A tyrosine on a β-strand of the target, a DUF2326 domain-containing protein from Gammaproteobacteria, lay against a cluster of hydrophobic side chains from a 71-residue minibinder. All structures and effects on binding described here came from computation, and none should be taken as an experimental result.

Target sequence: MSKEELEFEKSQVINKIKKNRDFIVNNSEIYNSIKNFFKDFVSIVLNKNGLITTEVNREGNLDFHAGIIDNSGSYTSESDGHSYKKILCIGYDISILLTYSSSKFIRFLYHDGGLETLDDRKKIEFLNYVRSVPLSYGTQYILTLIDSDLPNGFTFKDEEVIRVLHDDGQDGLLFNMPPW

Starting binder sequence: GKRKRIFMQFNPDIEESEMIINIEKKNKDREKILKALKEIFEEKGYDAEFVSKKSFEGEIVKLYLGIKKRS

The predicted pose of the binder on its target:
Amino acid sequence: MSKEELEFEKSQVINKIKKNRDFIVNNSEIYNSIKNFFKDFVSIVLNKNGLITTEVNREGNLDFHAGIIDNSGSYTSESDGHSYKKILCIGYDISILLTYSSSKFIRFLYHDGGLETLDDRKKIEFLNYVRSVPLSYGTQYILTLIDSDLPNGFTFKDEEVIRVLHDDGQDGLLFNMPPW
Amino acid sequence: GKRKRIFMQFNPDIEESEMIINIEKKNKDREKILKALKEIFEEKGYDAEFVSKKSFEGEIVKLYLGIKKRS
């Protein structure tokens, strides 16, 4: 692909993103849907109050902020936000997936990991959420986890483990392993 | 060696879509994961092809897997 072709394709993607952000900023039904899904995700998984805010910067692009707020409505300390940064990004991506579920846009979302900073209770809440909520909206969520990130007290169904990636080439042991 | 597990509730009603794949640039298992994702959908009766578009958001590579159910 030539340099000129890459610059053109980049321009087309940027224009599409800008149009979508302008639609969201106009306080549309779509922006409210994303915000509500994110709030619900953070409440269910983290037992905290989540908030998404957006601003249009000087260049006409959206600046987006996703975070956790306290009972006074102020963003929490950076230690909470830093600890949960990855899971909050995951929650935002899921909120987009669910909001656009009625369109022909993206119906699948994949993440690698993201649970390593959560205690087992929060991990279980997340896994229960992604087990049912994306499917109830006609979408599909796909997740990769290493064995050490699996919480105690959670068991996947046989049909939920599609592939095991193993260093020695062995397959399919998750469902036959004893609880640890 | 560590094992990675791919977990999915499969939805057979989806006929055609694109999957957004967000993978860290430094993920050592990236190619293995991409191969596995393509193979999973092919095993489920889809034609699956990575589209030529790639984008970067900091340390994340965004890839797109186009899937279409075989008729």

That tyrosine was the target's Tyr110. The binder's second strand ran beside it, while the first strand formed backbone hydrogen bonds with the target's Leu143, Leu145 and Asp147 and with the stretch from Ile162 to Leu165. Each variant was compared with the parent sequence, meaning the best binder up to that point.

The mutation Ile67→Leu altered a side chain on the binder's fifth strand that rested against the target's Phe108. It was predicted to be strongly beneficial and entered the parent sequence. Leucine kept the contact, and the binder's Asn22 gained a hydrogen bond to the backbone of the target's Tyr110. Leucine branches farther from the main chain than isoleucine and may have fitted the aromatic ring better, although the contacts hardly explained so large a gain.

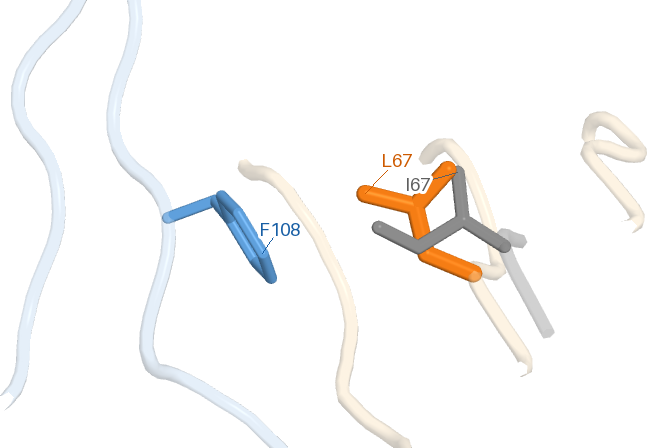
Ile67→Leu beside the target's Phe108, with the old side chain in gray, the new one in orange and target residues in blue. Each close-up shows one of several predicted models, with close polar atoms joined by dashes; the text goes by what most predictions agree on, which may be fewer bonds.

Arg3→Glu reversed a charge on the first strand, where arginine held the target's Asp147 by a salt bridge and a backbone hydrogen bond and also touched Val164 and His166. The variant ranked far lower and was discarded. The binder shifted, leaving glutamate against the target's Ile146 and backbone-bonded to Asp167, close to that residue's negative charge. Loss of the salt bridge, together with this repulsion, probably unsettled the strand pairing.

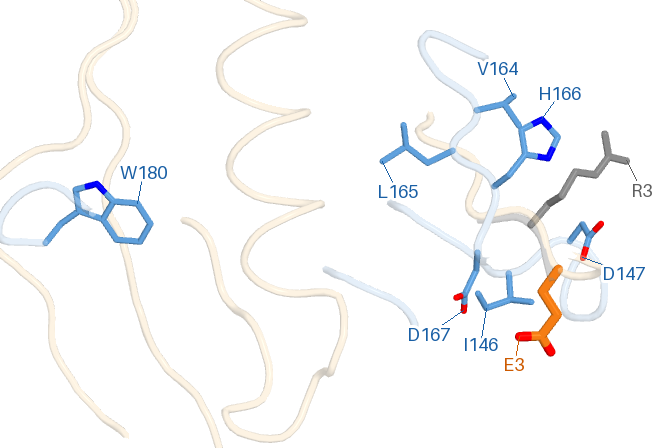
Arg3→Glu among the target's Ile146, Asp147, Val164, His166 and Asp167.

In the loop after the first strand, Gln9→Pro replaced a residue that touched the target's Leu135 and hydrogen-bonded through its backbone to Gln140. This variant was predicted to bind better and became the parent sequence. Proline lay against the target's Arg131 and Glu160 instead, while the binder's Arg5 and Ile6 made additional contacts. A more hydrophobic residue may have suited this spot and helped seat the preceding strand.

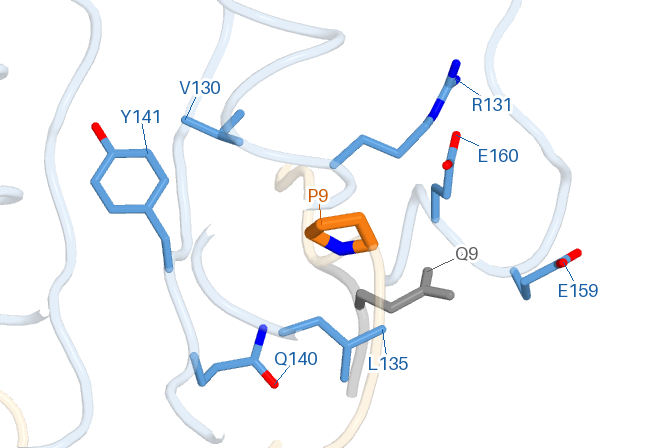
Gln9→Pro with the target's Arg131, Leu135, Gln140 and Glu160.

Phe7→Tyr/Glu57→Arg/Leu67→Ala changed three strands at once. Phe7 had packed against the target's Val130, Phe156 and Glu160, and Leu67 against Phe108, whereas Glu57 had no lasting contact. The combination was predicted to be strongly deleterious and was dropped. Tyrosine kept the backbone bond to the target's Leu143 but traded Val130 for Arg131, and neither Ala67 nor Arg57 engaged the target. Uncovering Phe108 and placing a hydroxyl in a largely hydrophobic pocket were both plausible costs, but they could not be separated.

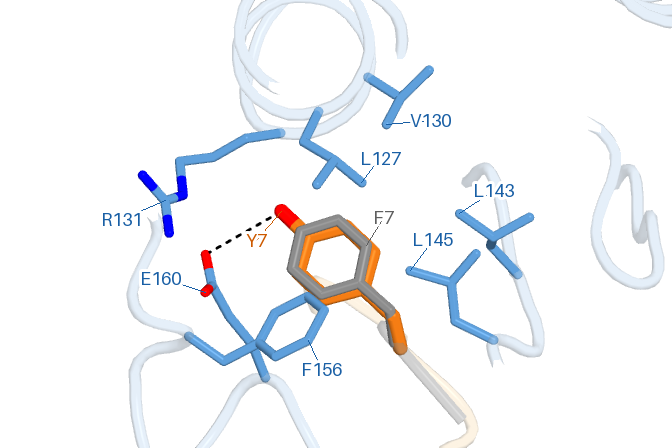
Phe7→Tyr with the target's Leu127, Val130, Arg131, Leu143, Phe156 and Glu160.

Pro12→Glu removed a loop proline that leaned on the target's Gln140. The variant ranked lower, so proline stayed. Glutamate found no stable partner, and the binder's Phe10 lost the target's Leu135 as neighboring contacts rearranged. The rigid ring may have helped hold the loop in shape.

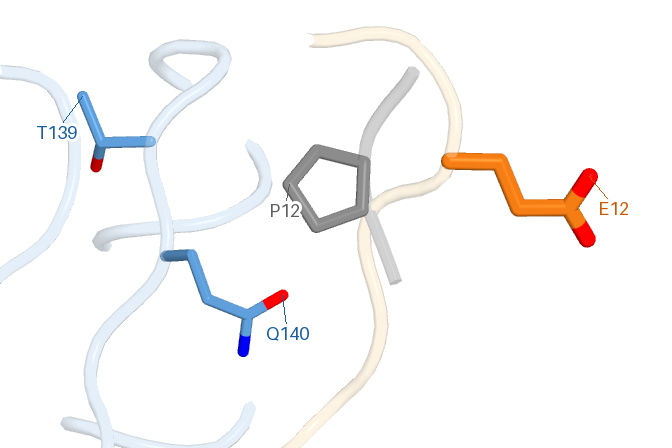
Pro12→Glu near the target's Thr139 and Gln140.

In Met8→Ser/Asn11→Thr/Ser52→Ala, all three sites lay in loops. Met8 had packed against the target's Gln140, Ile142 and Ile162, Asn11 had only grazed Gln140, and Ser52 had no regular partner. Predicted binding was worse, and the mutations were not kept. Ser8 and Thr11 each hydrogen-bonded to the target's Gln140, while Ala52 stayed free. Serine still touched both isoleucines but offered much less hydrophobic surface, a possible cost that this variant did not isolate.

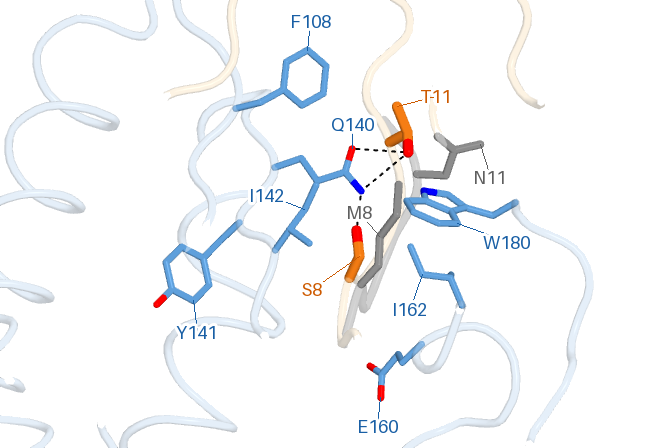
Met8→Ser/Asn11→Thr with the target's Gln140, Ile142, Glu160 and Ile162.

Lys53→Val concerned a loop residue with no persistent contact with the target. It was predicted to be neutral, and the parent sequence stood. Valine made no such contact either, which probably explained why removing the charge mattered little.

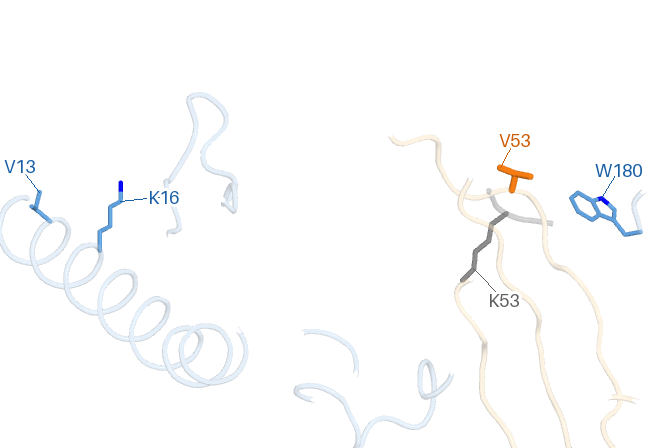
Lys53→Val with the target's Val13, Lys16 and Trp180.

Glu18→Tyr/Ile20→Leu/Asn22→Val rebuilt one face of the second strand. Glu18 had been backbone-bonded to the target's Phe105, and Ile20 had packed against Ile106 and Leu109. Asn22 had touched the target's His111 and hydrogen-bonded to the backbone of Tyr110 and Asp112. The variant ranked higher, and all three mutations were carried forward.

Tyr18 packed against the target's Phe105 and added backbone bonds to Arg107 and Phe108. Leu20 preserved the isoleucine's contacts, while Val22 kept His111 and the main-chain pairing with Tyr110 but gave up the other hydrogen bonds. Tyrosine and valine both favor β-strands, so better pairing and more hydrophobic packing were likely contributors, though no single mutation could be credited.

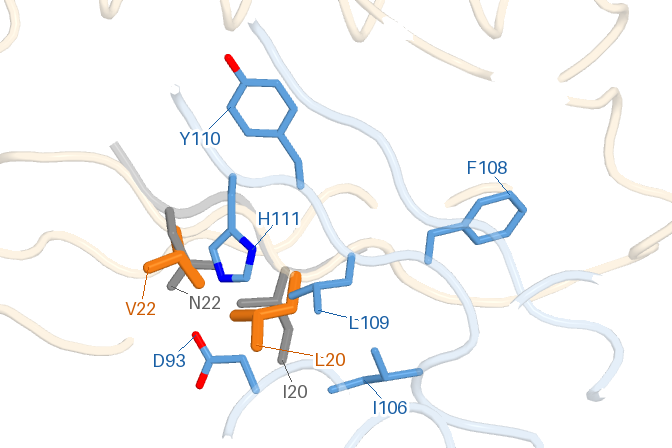
Ile20→Leu/Asn22→Val along the target's Ile106, Phe108, Leu109, Tyr110 and His111.

Glu16→Asp shortened an acidic side chain on the same strand that only brushed the target's Lys104. The ranking hardly moved, and glutamate was retained. Aspartate was equally peripheral, so the length of the side chain apparently counted for little.

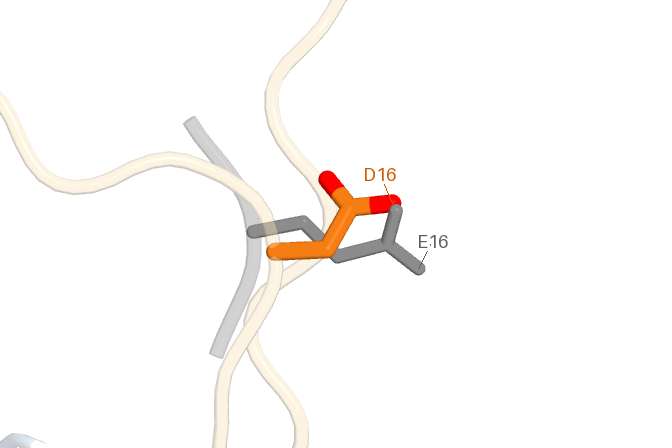
Glu16→Asp, with no target residue near enough to be drawn.

Pro9→Trp put a large aromatic group where proline touched the target's Arg131 and Glu160. The variant was predicted to bind about as well as the parent sequence, which kept its proline. Tryptophan also reached the target's Val130 and Leu135 and hydrogen-bonded to Gln140 and Glu160. However, the binder's Phe10 lost Leu135 and Pro12 lost Gln140, so gains and losses may have canceled. Proline's rigidity was evidently not essential here.

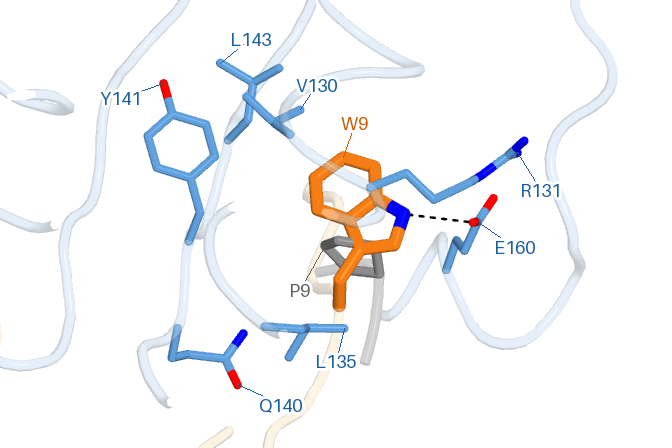
Pro9→Trp among the target's Val130, Arg131, Leu135, Gln140 and Glu160.

Ile14→Leu exchanged isomers at a loop position packed against the target's Arg107 and Phe108. The mutation was predicted to be deleterious and was rejected. Leucine held on to Phe108 but touched Gly138 in place of Arg107. Branching next to the backbone seemed to suit this site better, in contrast to position 67.

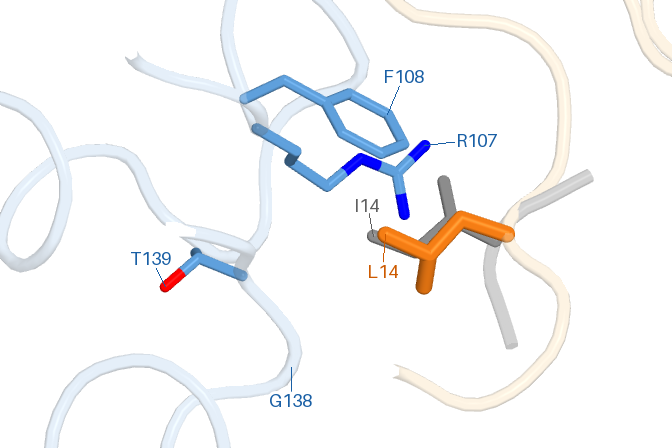
Ile14→Leu with the target's Arg107, Phe108, Gly138 and Thr139.

In the binder's helix, Ile33→Pro replaced one of the side chains resting on the target's Tyr110. The variant ranked about level and was not adopted. Proline touched the target's Leu165 instead, as did the binder's Ala36, and the binder's Lys32 formed a salt bridge with the target's Asp168. These contacts may have made up for the lost packing.

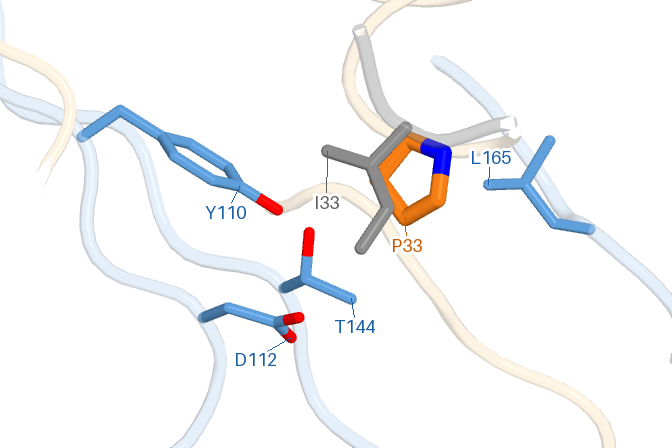
Ile33→Pro near the target's Tyr110 and Leu165.

Farther along the helix, Lys44→Thr altered a residue in only glancing contact with the target's Ile162. Binding was predicted to worsen, and lysine remained. Threonine made no lasting contact, and the binder's Pro9, Phe10 and Pro12 each lost a partner as the loop formed other contacts. Threonine's low helix propensity might have contributed, but the local contacts did not explain the result.

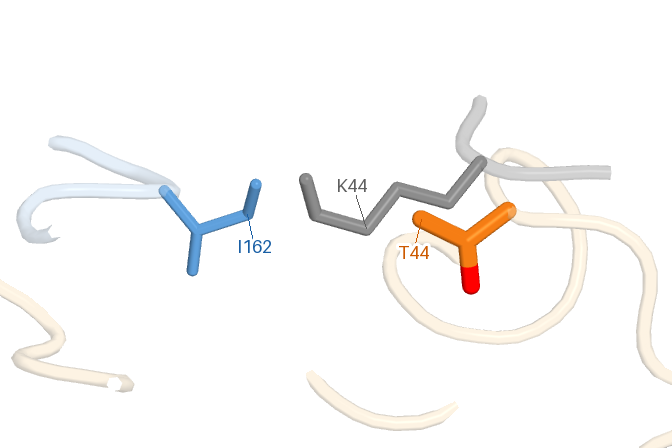
Lys44→Thr beside the target's Ile162.

Leu20→Phe enlarged the second-strand side chain that lay against the target's Ile106 and Leu109. The predicted effect was neutral, leaving leucine in place. Phenylalanine kept both contacts and the backbone bonds to the target's Phe108 and Tyr110. Since isoleucine had done the same, the site appeared to accept hydrophobic groups of several shapes.

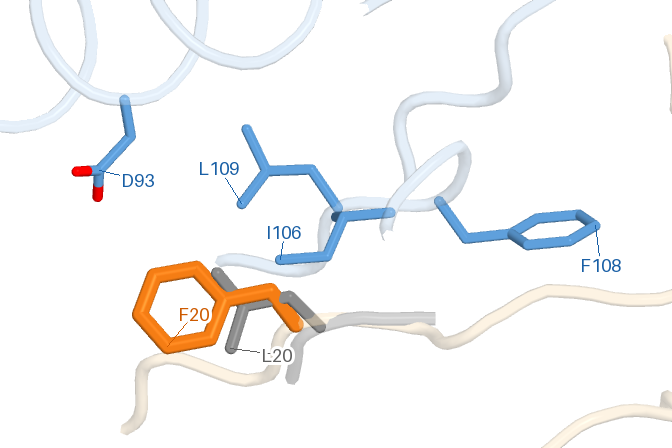
Leu20→Phe with the target's Ile106, Phe108 and Leu109.

Arg3→Val/Glu16→Phe/Leu37→Ile combined two strand mutations with one in the helix. Arg3 had engaged the target's Asp147, Val164 and His166, Glu16 had skimmed Lys104, and Leu37 had rested on Tyr110. The variant was predicted to bind far worse and was set aside. Val3 kept the backbone bond and packing with the target's Asp147 but lost the salt bridge and both other partners, whereas Phe16 and Ile37 reproduced the old contacts. Given the result with Arg3→Glu, loss of arginine was the likeliest cause, though the other mutations could have contributed.

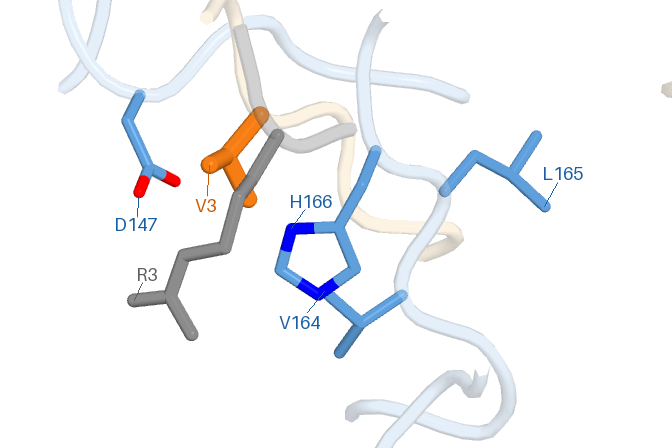
Arg3→Val with the target's Asp147, Val164, Leu165 and His166, the old binder being superimposed on the new pose.

Leu37→Arg introduced a charge where the helix met the target's Tyr110. It ranked far below the parent sequence and was not retained. Arginine still touched the tyrosine, but the binder moved, and its Lys32 lost the target's Leu165 and His166. A long, charged side chain was probably hard to accommodate in this hydrophobic cluster.

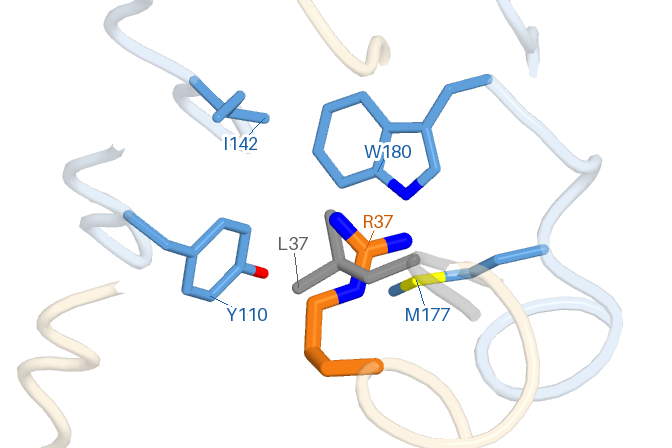
Leu37→Arg near the target's Tyr110 and Ile142.

Glu43→Leu replaced a helix residue that formed a salt bridge with the target's Arg163. The mutation was predicted to be neutral, and the parent sequence was unchanged. Leucine made only marginal contact with the arginine, suggesting that this ion pair contributed little, as is common for salt bridges exposed to water.

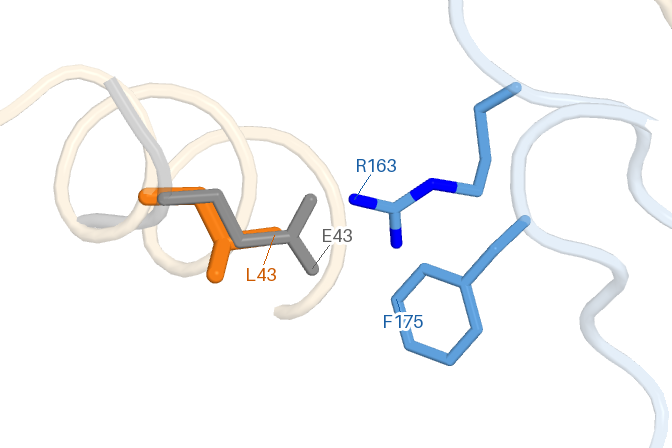
Glu43→Leu with the target's Arg163 and Phe175.

Ile33→Val trimmed a carbon from a helix side chain touching the target's Tyr110. Predicted binding was essentially unchanged, and isoleucine stayed. Valine still reached the ring. Together with the proline variant, this suggested that position 33 tolerated smaller nonpolar residues.

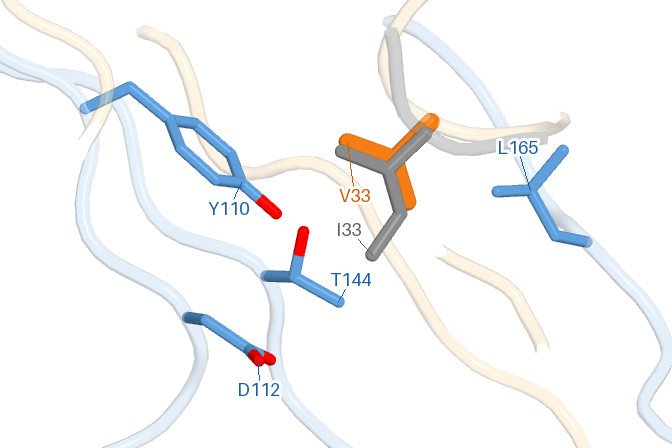
Ile33→Val near the target's Tyr110 and Leu165.

The best design carried Gln9→Pro/Glu18→Tyr/Ile20→Leu/Asn22→Val/Ile67→Leu. It ranked far higher than the starting binder, and its interface was predicted with confidence.

Final binder sequence: GKRKRIFMPFNPDIEESYMLIVIEKKNKDREKILKALKEIFEEKGYDAEFVSKKSFEGEIVKLYLGLKKRS

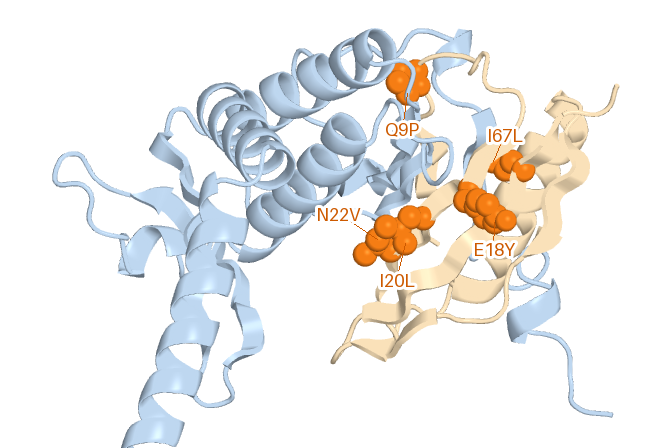
The final complex, with the target in pale blue, the binder in pale orange and side chains that differ from the start as orange spheres.

Overall, the predictions favored a binder that paired two strands with the target's backbone and covered the adjacent hydrophobic surface. On the first strand, they favored arginine at position 3, opposite the target's Asp147, while phenylalanine at 7 and methionine at 8 supplied packing, although those two were changed only in combinations. The following loop fared best with proline or tryptophan at 9, proline at 12 and isoleucine at 14. On the second strand, tyrosine at 18, leucine or phenylalanine at 20 and valine at 22 suited the target's segment from Phe105 to His111. Leucine was favored at 67, against the target's Phe108, and at 37, against Tyr110.

Binder positions 16, 33, 43 and 53 tolerated the single mutations tried. The changes to avoid, according to the predictions, were an acidic or short nonpolar residue at 3, a charge at 12 or 37, leucine at 14, threonine at 44 and, less certainly, small side chains at 8 and 67.